A glutamate in a surface loop of ThiS, a sulfur carrier protein from Saccharospirillum, sits where the heavy and light chains of a designed antibody Fv meet. Nearby, a second loop of this target presents a histidine, a tryptophan and a leucine.

Target sequence: MKILCNGDHLEVASETTLDVALSDYLNSPGAAAQGGLAVACNGEVVPRHQWSHWLLAEGDRLELFTAVAGG

Starting design: VH: QVQLVQSGAEVKKPGSSVKVSCKASGGTFSDYVRHWVRQAPGQGLEYLGYIFPFQDRTNYNEKFKGRVTITADKSTSTAYMELSSLRSEDTAVYYCARPGDGSGYSSGAYWGQGTMVTVSS VL: DVVMTQSPLSLPVTLGQPASISCRSSQSLLDSSGYIILYWFQQRPGQSPRRLIYKASNRDSGVPDRFSGSGSGTDFTLKISRVEAEDVGVYYCMQGYSDPHTFGQGTKLEIK

Predicted complex (target, then binder):
């Protein structure tokens, strides 16, 4: 299936969870374990504890951003 | 100690509907997909579709277009699969399944006991 | 739909001998991360299916190490190094790469 990540196209498998897609996009094993990163799927911020279970679907749009204290 | 317990066997007439339940215990119900799979007597496995209760997102095998509906009740931790306009070829054991707790591609780690649905005149 | 083709469909094996089951997909199951989205399930007589292998080669928890999975984008193999009596049942491969998920026809393993 095809998804968008910060405007970039990714092709991922049907059962791909958010944490796997993020690790692939960032080209870094364990990227889902990095602190200070936040992600929204279709405009909804996804809580970090859900990343390993968050099932992606065709056309999902991911927006990655740095989470900062106070702001 | 994830456990999926399905509703009991059903005998149905052609043209009617059946609704099979799958009650989960152990783990967070909303966090995991519920897959539905069936097996006709003496035959292989066939995928019906899924629900992701957290997002209320469903996906159906097009083969069953318009006949299958998958729902979830978060308050009872129960997923449902309803198949309408039943035919004799819908006679099968119906299974629900849940992914494992690991990340990624975890399809079918936990299975319900199966529900026999017999469609006969 | 992705077609999954298993061979053989019937596999009589002598107790203690190796067994090998082939599965072929009609398209590549390789994802962008380099993983192969292929599962193996065992169904013992009268029981629900049990997952043995995920991502083509990863054994599930509690699965004996005599089971191993291997393969490339379209050709996959499940091996049992020494068949035991408890291994009797039907084995299915399944792809999870494309919707709908699809199963092979099943391979019935019997002790001869």
């Amino acid at each position: 299936m095809k998804i968008l990540c910060n405007g970039d196209h990714l092709e991922v498998a049907s059962e791909t969870t958010l944490d796997v897609a993020l690790s692939d996009y960032l080209n870094s094993p364990g990227a889902a374990a990095q602190g200070g990163l936040a992600v929204a799927c279709n405009g909804e911020v996804v809580p970090r504890h859900q990343w390993s279970h968050w099932l992606l679907a065709e056309g999902d749009r991911l927006e990655l951003f740095t989470a900062v204290a106070g702001g | 100690q994830v456990q999926l317990v399905q509703s009991g066997a059903e005998v149905k007439k052609p043209g009617s509907s059946v609704k099979v339940s799958c009650k989960a215990s152990g783990g967070t119900f909303s966090d995991y997909v519920r897959h539905w799979v069936r097996q006709a007597p003496g035959q292989g496995l066939e995928y019906l579709g899924y629900i992701f209760p957290f997002q209320d997102r469903t996906n159906y095998n097009e083969k069953f277009k318009g006949r299958v509906t998958i729902t979830a009740d978060k308050s009872t931790s129960t997923a449902y699969m309803e198949l309408s306009s039943l035919r004799s070829e819908d006679t099968a054991v119906y299974y629900c399944a849940r992914p494992g707790d690991g990340s990624g591609y975890s399809s079918g780690a936990y299975w319900g006991q199966g529900t026999m649905v017999t469609v006969s005149s | 739909d992705v077609v999954m083709t298993q061979s053989p469909l019937s596999l009589p094996v002598t107790l203690g001998q190796p067994a090998s089951i082939s599965c072929r997909s009609s398209q590549s199951l390789l994802d962008s991360s380099g993983y192969i989205i292929l599962y193996w399930f065992q169904q013992r007589p009268g029981q629900s299916p049990r997952r043995l292998i995920y991502k083509a080669s990863n054994r599930d928890s509690g699965v004996p190490d005599r089971f191993s999975g291997s393969g490339s984008g379209t050709d996959f193999t499940l091996k049992i190094s020494r068949v035991e009596a408890e291994d009797v049942g039907v084995y299915y491969c399944m792809q999870g790469y494309s919707d709908p998920h699809t199963f092979g026809q099943g391979t019935k393993l019997e002790i001869k």

All structures and outcomes here are model predictions, and none comes from an experiment. Binder residues carry H: or L: for the heavy or light chain, and target residues have no prefix. Numbering is sequential along each chain. Each variant is made from and compared with the template, the best design so far.

## Variant 1

Does the variant with H:Y105R and L:Y39G bind the target less well than the starting template?

Result: Yes, it is predicted to bind less well. In the template, H:Y105 in CDR-H3 lies against E15, T16 and V20, while L:Y39 in CDR-L1 hydrogen-bonds to E15. The variant cannot be placed reliably, so lost aromatic packing around the glutamate is only an inferred cause. The template stays.

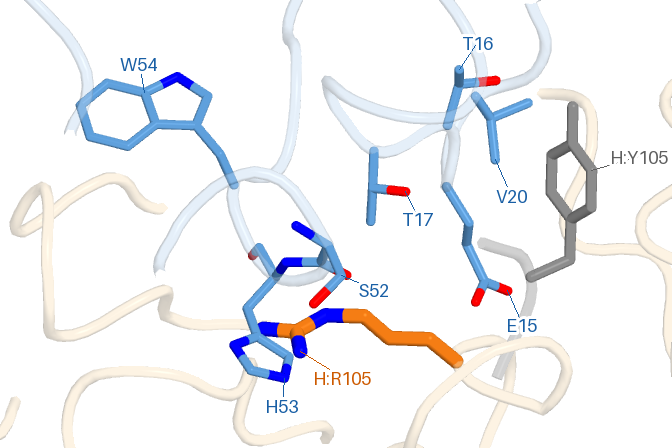
H:Y105R is overlaid on the template's pose near E15, T16 and V20, with the old side chain gray, the new one orange and target residues blue. Throughout, dashed lines are the polar contacts of just the one model drawn; only those that persist from model to model count as bonds in the text.

## Variant 2

If H:F54Q and H:P99R were made, would binding suffer?

Result: No, predicted binding actually improves. In CDR-H2, glutamine keeps the phenylalanine's contact with W54 but gives up Q50. In CDR-H3, arginine grazes T17 and S52, where proline has no lasting contact. These small shifts do not explain the gain. Both edits enter the template.

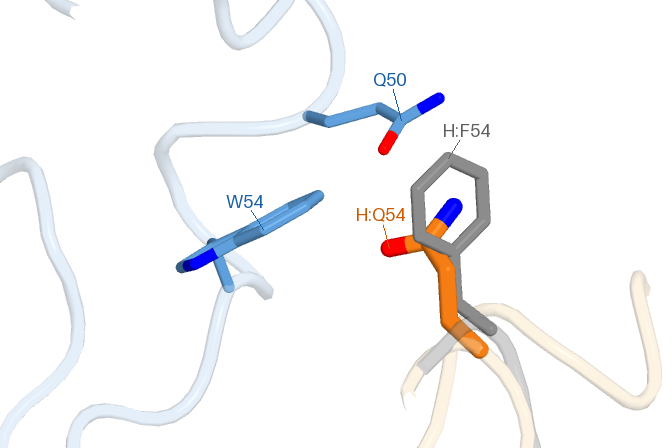
H:F54Q is shown beside Q50 and W54.

## Variant 3

How would you characterise the impact of H:R57Q and H:G104D on the bound state?

Result: The modelled bound state is greatly destabilised, and the template stands. H:R57 in CDR-H2 rests on A57 and forms a salt bridge with D60, which neutral glutamine cannot replace. H:G104 lies near D19, which could repel an aspartate. With no dependable structure for the variant, both explanations are tentative.

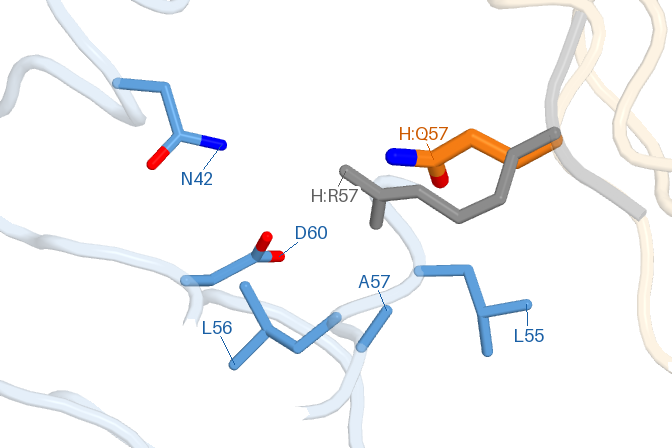
H:R57Q is overlaid on the template's pose near L55, A57 and D60.

## Variant 4

What's the binding verdict on L:S33K with L:G96H?

Result: Unfavorable, with weaker predicted binding. The lysine turns a glancing contact with D24 into a salt bridge, and the histidine in CDR-L3 hydrogen-bonds to E15. However, L:H101 loses its hold on S14 and E15, and H:Y105 leaves V20. The added bulk may displace established contacts. Neither edit is kept.

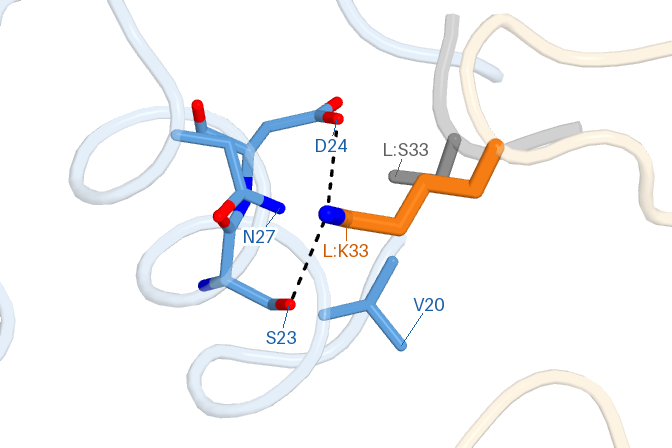
L:S33K is shown with V20, S23, D24 and N27.

## Variant 5

Suppose H:Y105F and L:Y39G were introduced. What would happen to binding?

Result: It is expected to weaken sharply, so the template is unchanged. Phenylalanine keeps the ring of H:Y105, which now also hydrogen-bonds to T16, but lacks its hydroxyl. Glycine again removes a side chain that meets E15. No trustworthy pose emerges. L:Y39G, shared with variant 1, is a suspect but is not tested alone.

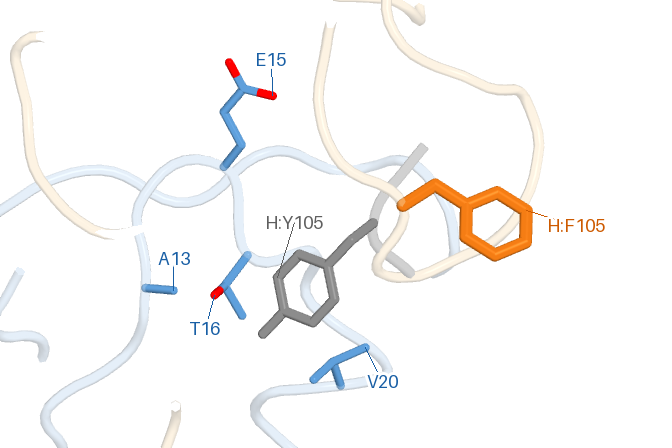
H:Y105F is shown among A13, E15, T16 and V20.

## Variant 6

Is the variant with H:Y32T, H:R57Y and L:S98R worse at binding than the template?

Result: Yes, it is predicted to be far worse and is dropped. The edits remove the ring that H:Y32 sets against H53, take away the charge paired with D60, and put a long side chain where serine just reaches S14. Any of these could matter, since the variant's placement is uncertain.

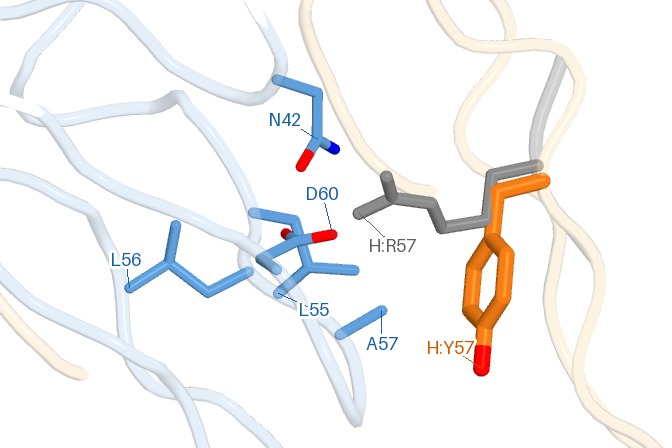
H:R57Y is superimposed on the template's pose beside L55, A57 and D60.

## Variant 7

Does the H:F52H variant bind the target less well than the template?

Result: No, it is predicted to bind better. The CDR-H2 phenylalanine leans on W54 and L55. Histidine retains L55 and adds a hydrogen bond to the H53 backbone. Nearby, H:Q55 bonds to the L55 backbone, and both it and H:R57 settle against L55, although H:Q54 stops packing against W54 and L:Y39 against E15. A smaller, polar ring seems to suit a loop offering both hydrophobic side chains and accessible backbone. The edit is carried forward.

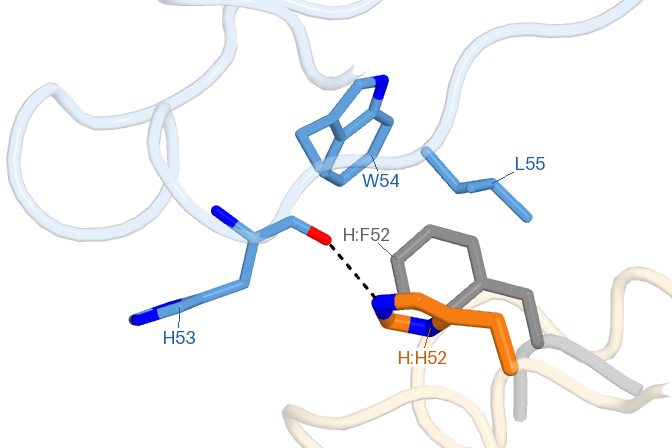
H:F52H is shown against H53, W54 and L55.

## Variant 8

If L:G96E were made, would binding suffer?

Result: Yes, computed binding suffers. Glycine only brushes S14. Glutamate makes a backbone hydrogen bond to S14, but presses its negative charge against E15, which also ends up close to L:D99. H:S107 loses its bond to E15, and packing at L55 and V20 is reduced. Crowding and repulsion are the likely causes, and glycine stays.

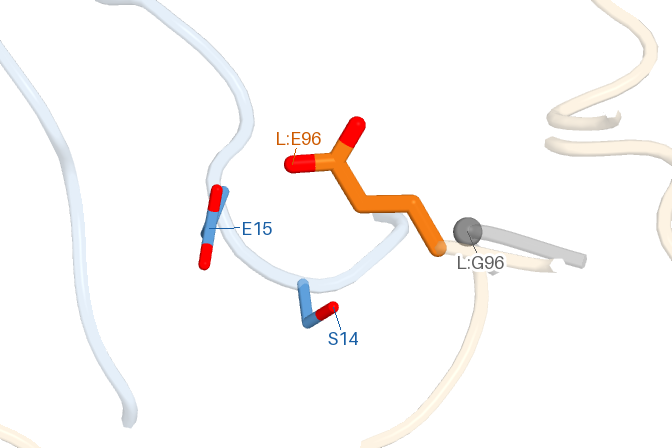
L:G96E is shown next to S14 and E15.

## Variant 9

How does L:G96Y affect the bound state?

Result: The bound state is strongly destabilised in the prediction, and the edit is discarded. No reliable pose shows where the tyrosine goes. Since histidine, glutamate and uncharged tyrosine all accompany losses here, a shortage of room beside S14 and E15 fits better than charge alone.

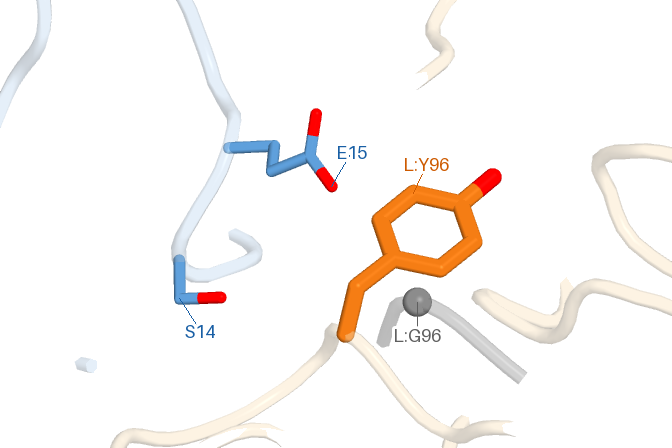
L:G96Y is shown next to S14 and E15.

## Variant 10

What's the verdict on H:R57Y together with L:D31Y?

Result: Unfavorable, as modelled binding is weaker. H:Y57 still rests on A57, but lacks the arginine's salt bridge to D60 and its contacts with L55. L:Y31 lies against V12 and A13, where aspartate only skims A13. That extra packing apparently cannot make up for the arginine, and the template remains.

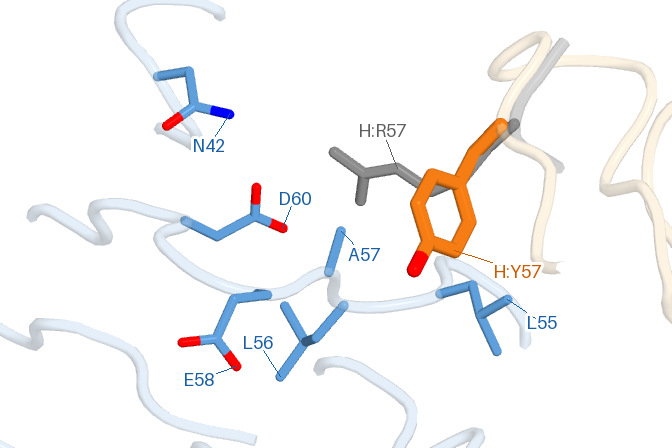
H:R57Y is shown with L55, A57 and D60.

## Variant 11

Suppose the binder carried H:R57F and L:H101G. How would its binding change?

Result: It is predicted to weaken greatly, so neither edit survives. Phenylalanine cannot pair with D60 or offer a side-chain hydrogen bond to L55. Glycine deletes the CDR-L3 ring that bonds to S14 and covers E15. The grip on both target loops probably loosens, though the complex is too uncertain to confirm this.

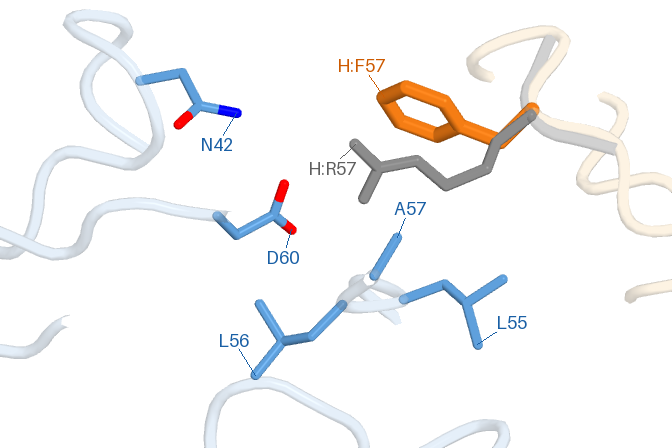
H:R57F is overlaid on the template's pose near L55, A57 and D60.

## Variant 12

Is the variant with H:Y50N and L:S32T a worse binder than the template?

Result: Yes, its predicted binding is worse. H:Y50 spans E15 and L55, touching both loops, whereas the shorter asparagine holds neither. L:S32 hydrogen-bonds to the E11 backbone and D24, which threonine only brushes in this variant. Losing the bridging ring may shift the interface, but the edits' effects cannot be separated. The template holds.

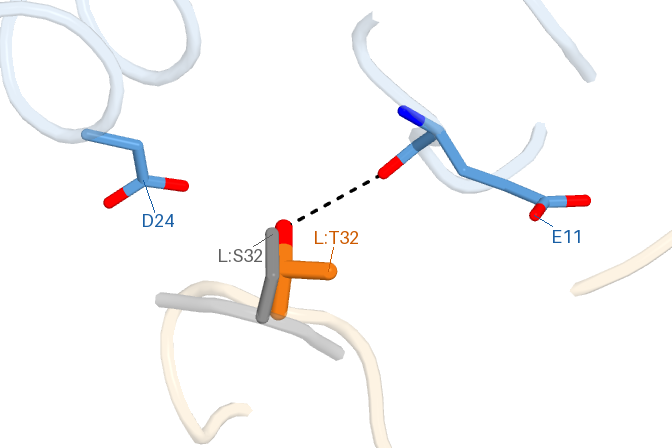
L:S32T is shown with E11 and D24.

## Variant 13

Do H:D31Y and L:I37L make the design bind less well than the template?

Result: No, it binds better in the model. In CDR-H1, tyrosine meets H53 as aspartate does, perhaps offering the histidine ring a broader surface. In CDR-L1, leucine sits against A13, which isoleucine hardly reaches. H:H35 also comes to rest on E15. Both edits join the template, with the credit unassigned.

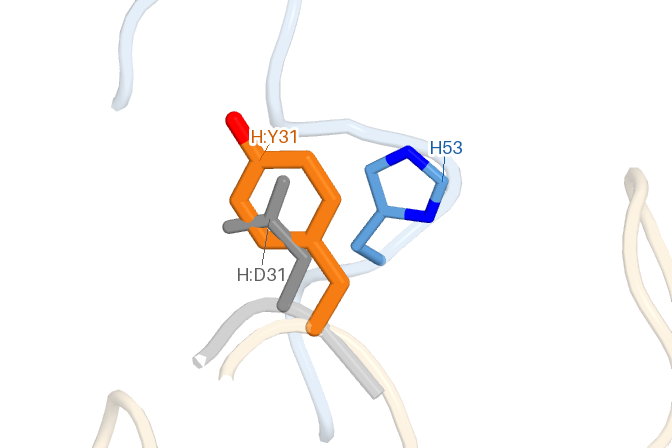
H:D31Y is shown beside H53.

## Variant 14

If H:Q55L, H:R57Y and H:S103F were made, would binding suffer?

Result: Yes, predicted binding suffers badly, and the template is retained. The CDR-H2 edits remove polar groups that engage the L55 backbone and D60. Phenylalanine also replaces a small serine at the edge of charged D19. Hydrophobic bulk plausibly suits these partners poorly, although no convincing pose is available to show it.

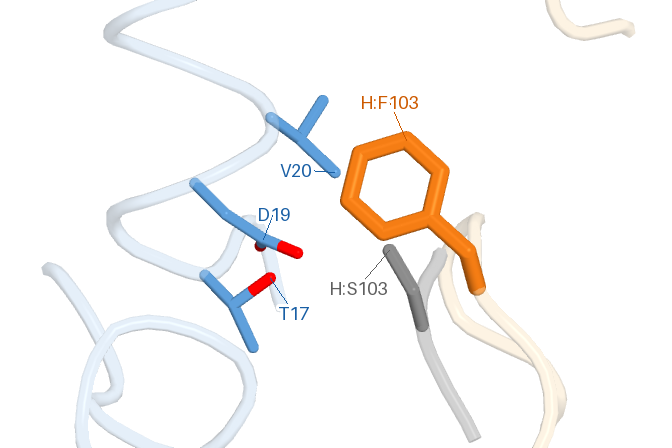
H:S103F is superimposed on the template's pose near T17, D19 and V20.

## Variant 15

What impact do H:Q55F and H:G104F have on the bound state?

Result: The computed bound state is heavily destabilised, and both edits are dropped. A phenyl ring cannot reproduce the hydrogen bond from H:Q55 to the L55 backbone, and another may not fit where H:G104 skirts V20. The variant's position is unresolved, so these remain inferences.

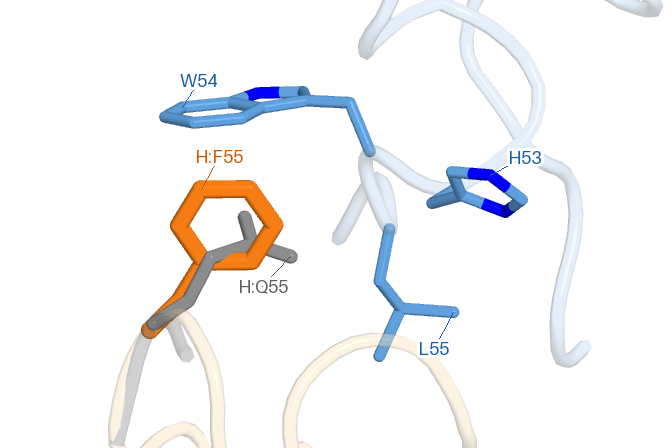
H:Q55F is overlaid on the template's pose beside H53, W54 and L55.

## Variant 16

What's the binding verdict on H:R34H, L:D31S and L:S32T?

Result: Favorable, with stronger predicted binding, and all three edits are kept. Neither H:R34 nor its replacement contacts the target steadily, and L:S31 grazes A13 much as aspartate does. L:T32 preserves the hydrogen bonds to the E11 backbone and D24, so their loss in variant 12 is not inherent to threonine. L:S33 gains packing against D24. Removing a negative charge near an acidic surface may help, but the contacts explain little.

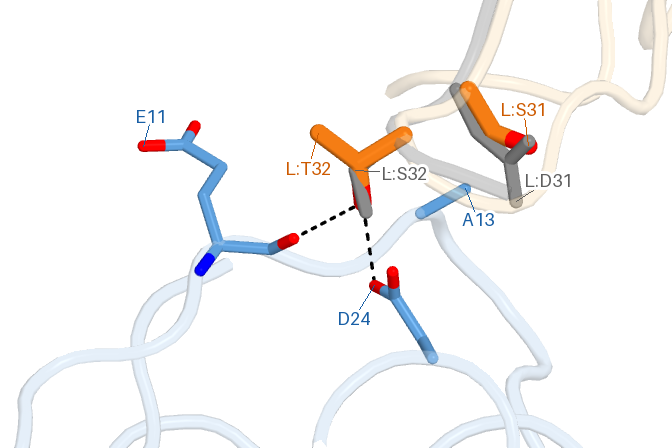
L:S32T and L:D31S are shown with E11, A13 and D24.

## What the target wants

Variant 16 is the best design overall and is predicted to bind far better than the start. It carries H:D31Y, H:R34H, H:F52H, H:F54Q, H:P99R, L:D31S, L:S32T and L:I37L.

Final design: VH: QVQLVQSGAEVKKPGSSVKVSCKASGGTFSYYVHHWVRQAPGQGLEYLGYIHPQQDRTNYNEKFKGRVTITADKSTSTAYMELSSLRSEDTAVYYCARRGDGSGYSSGAYWGQGTMVTVSS VL: DVVMTQSPLSLPVTLGQPASISCRSSQSLLSTSGYILLYWFQQRPGQSPRRLIYKASNRDSGVPDRFSGSGSGTDFTLKISRVEAEDVGVYYCMQGYSDPHTFGQGTKLEIK

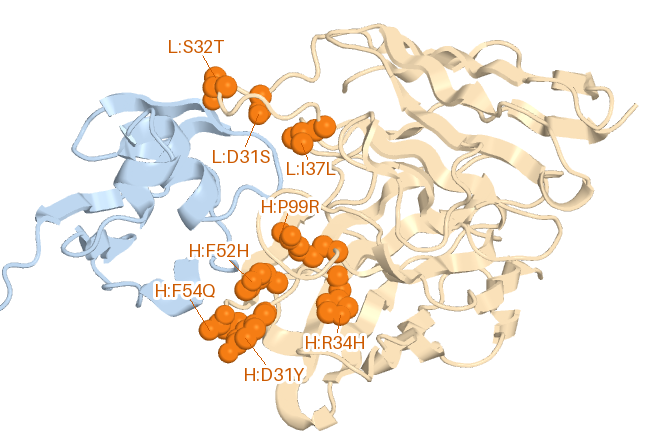
The final complex is shown with the target pale blue, the binder pale orange and side chains that differ from the start as orange spheres.

Around A13, S14 and E15, the predictions favor rings and hydrogen-bonding side chains: H:H35, H:Y105, H:S107, L:Y97, L:D99 and L:H101, with L:L37 adding hydrophobic contact. A small hydroxyl side chain at light position 32 suits the E11 backbone and D24.

From H53 to D60, they favor packing by H:Y31, H:V33 and H:Y50, combined with polar groups that reach the target backbone from H:H52, H:Q55 and H:R57. H:F52H is the only gain traced to a single edit. H:R57 also pairs with D60, and every variant replacing it fares worse, though always alongside other edits.

The predictions most directly disfavor bulk or negative charge at L:G96. Combined edits also argue, less firmly, against enlarging H:G104, making H:Q55 hydrophobic, or stripping away the rings around E15.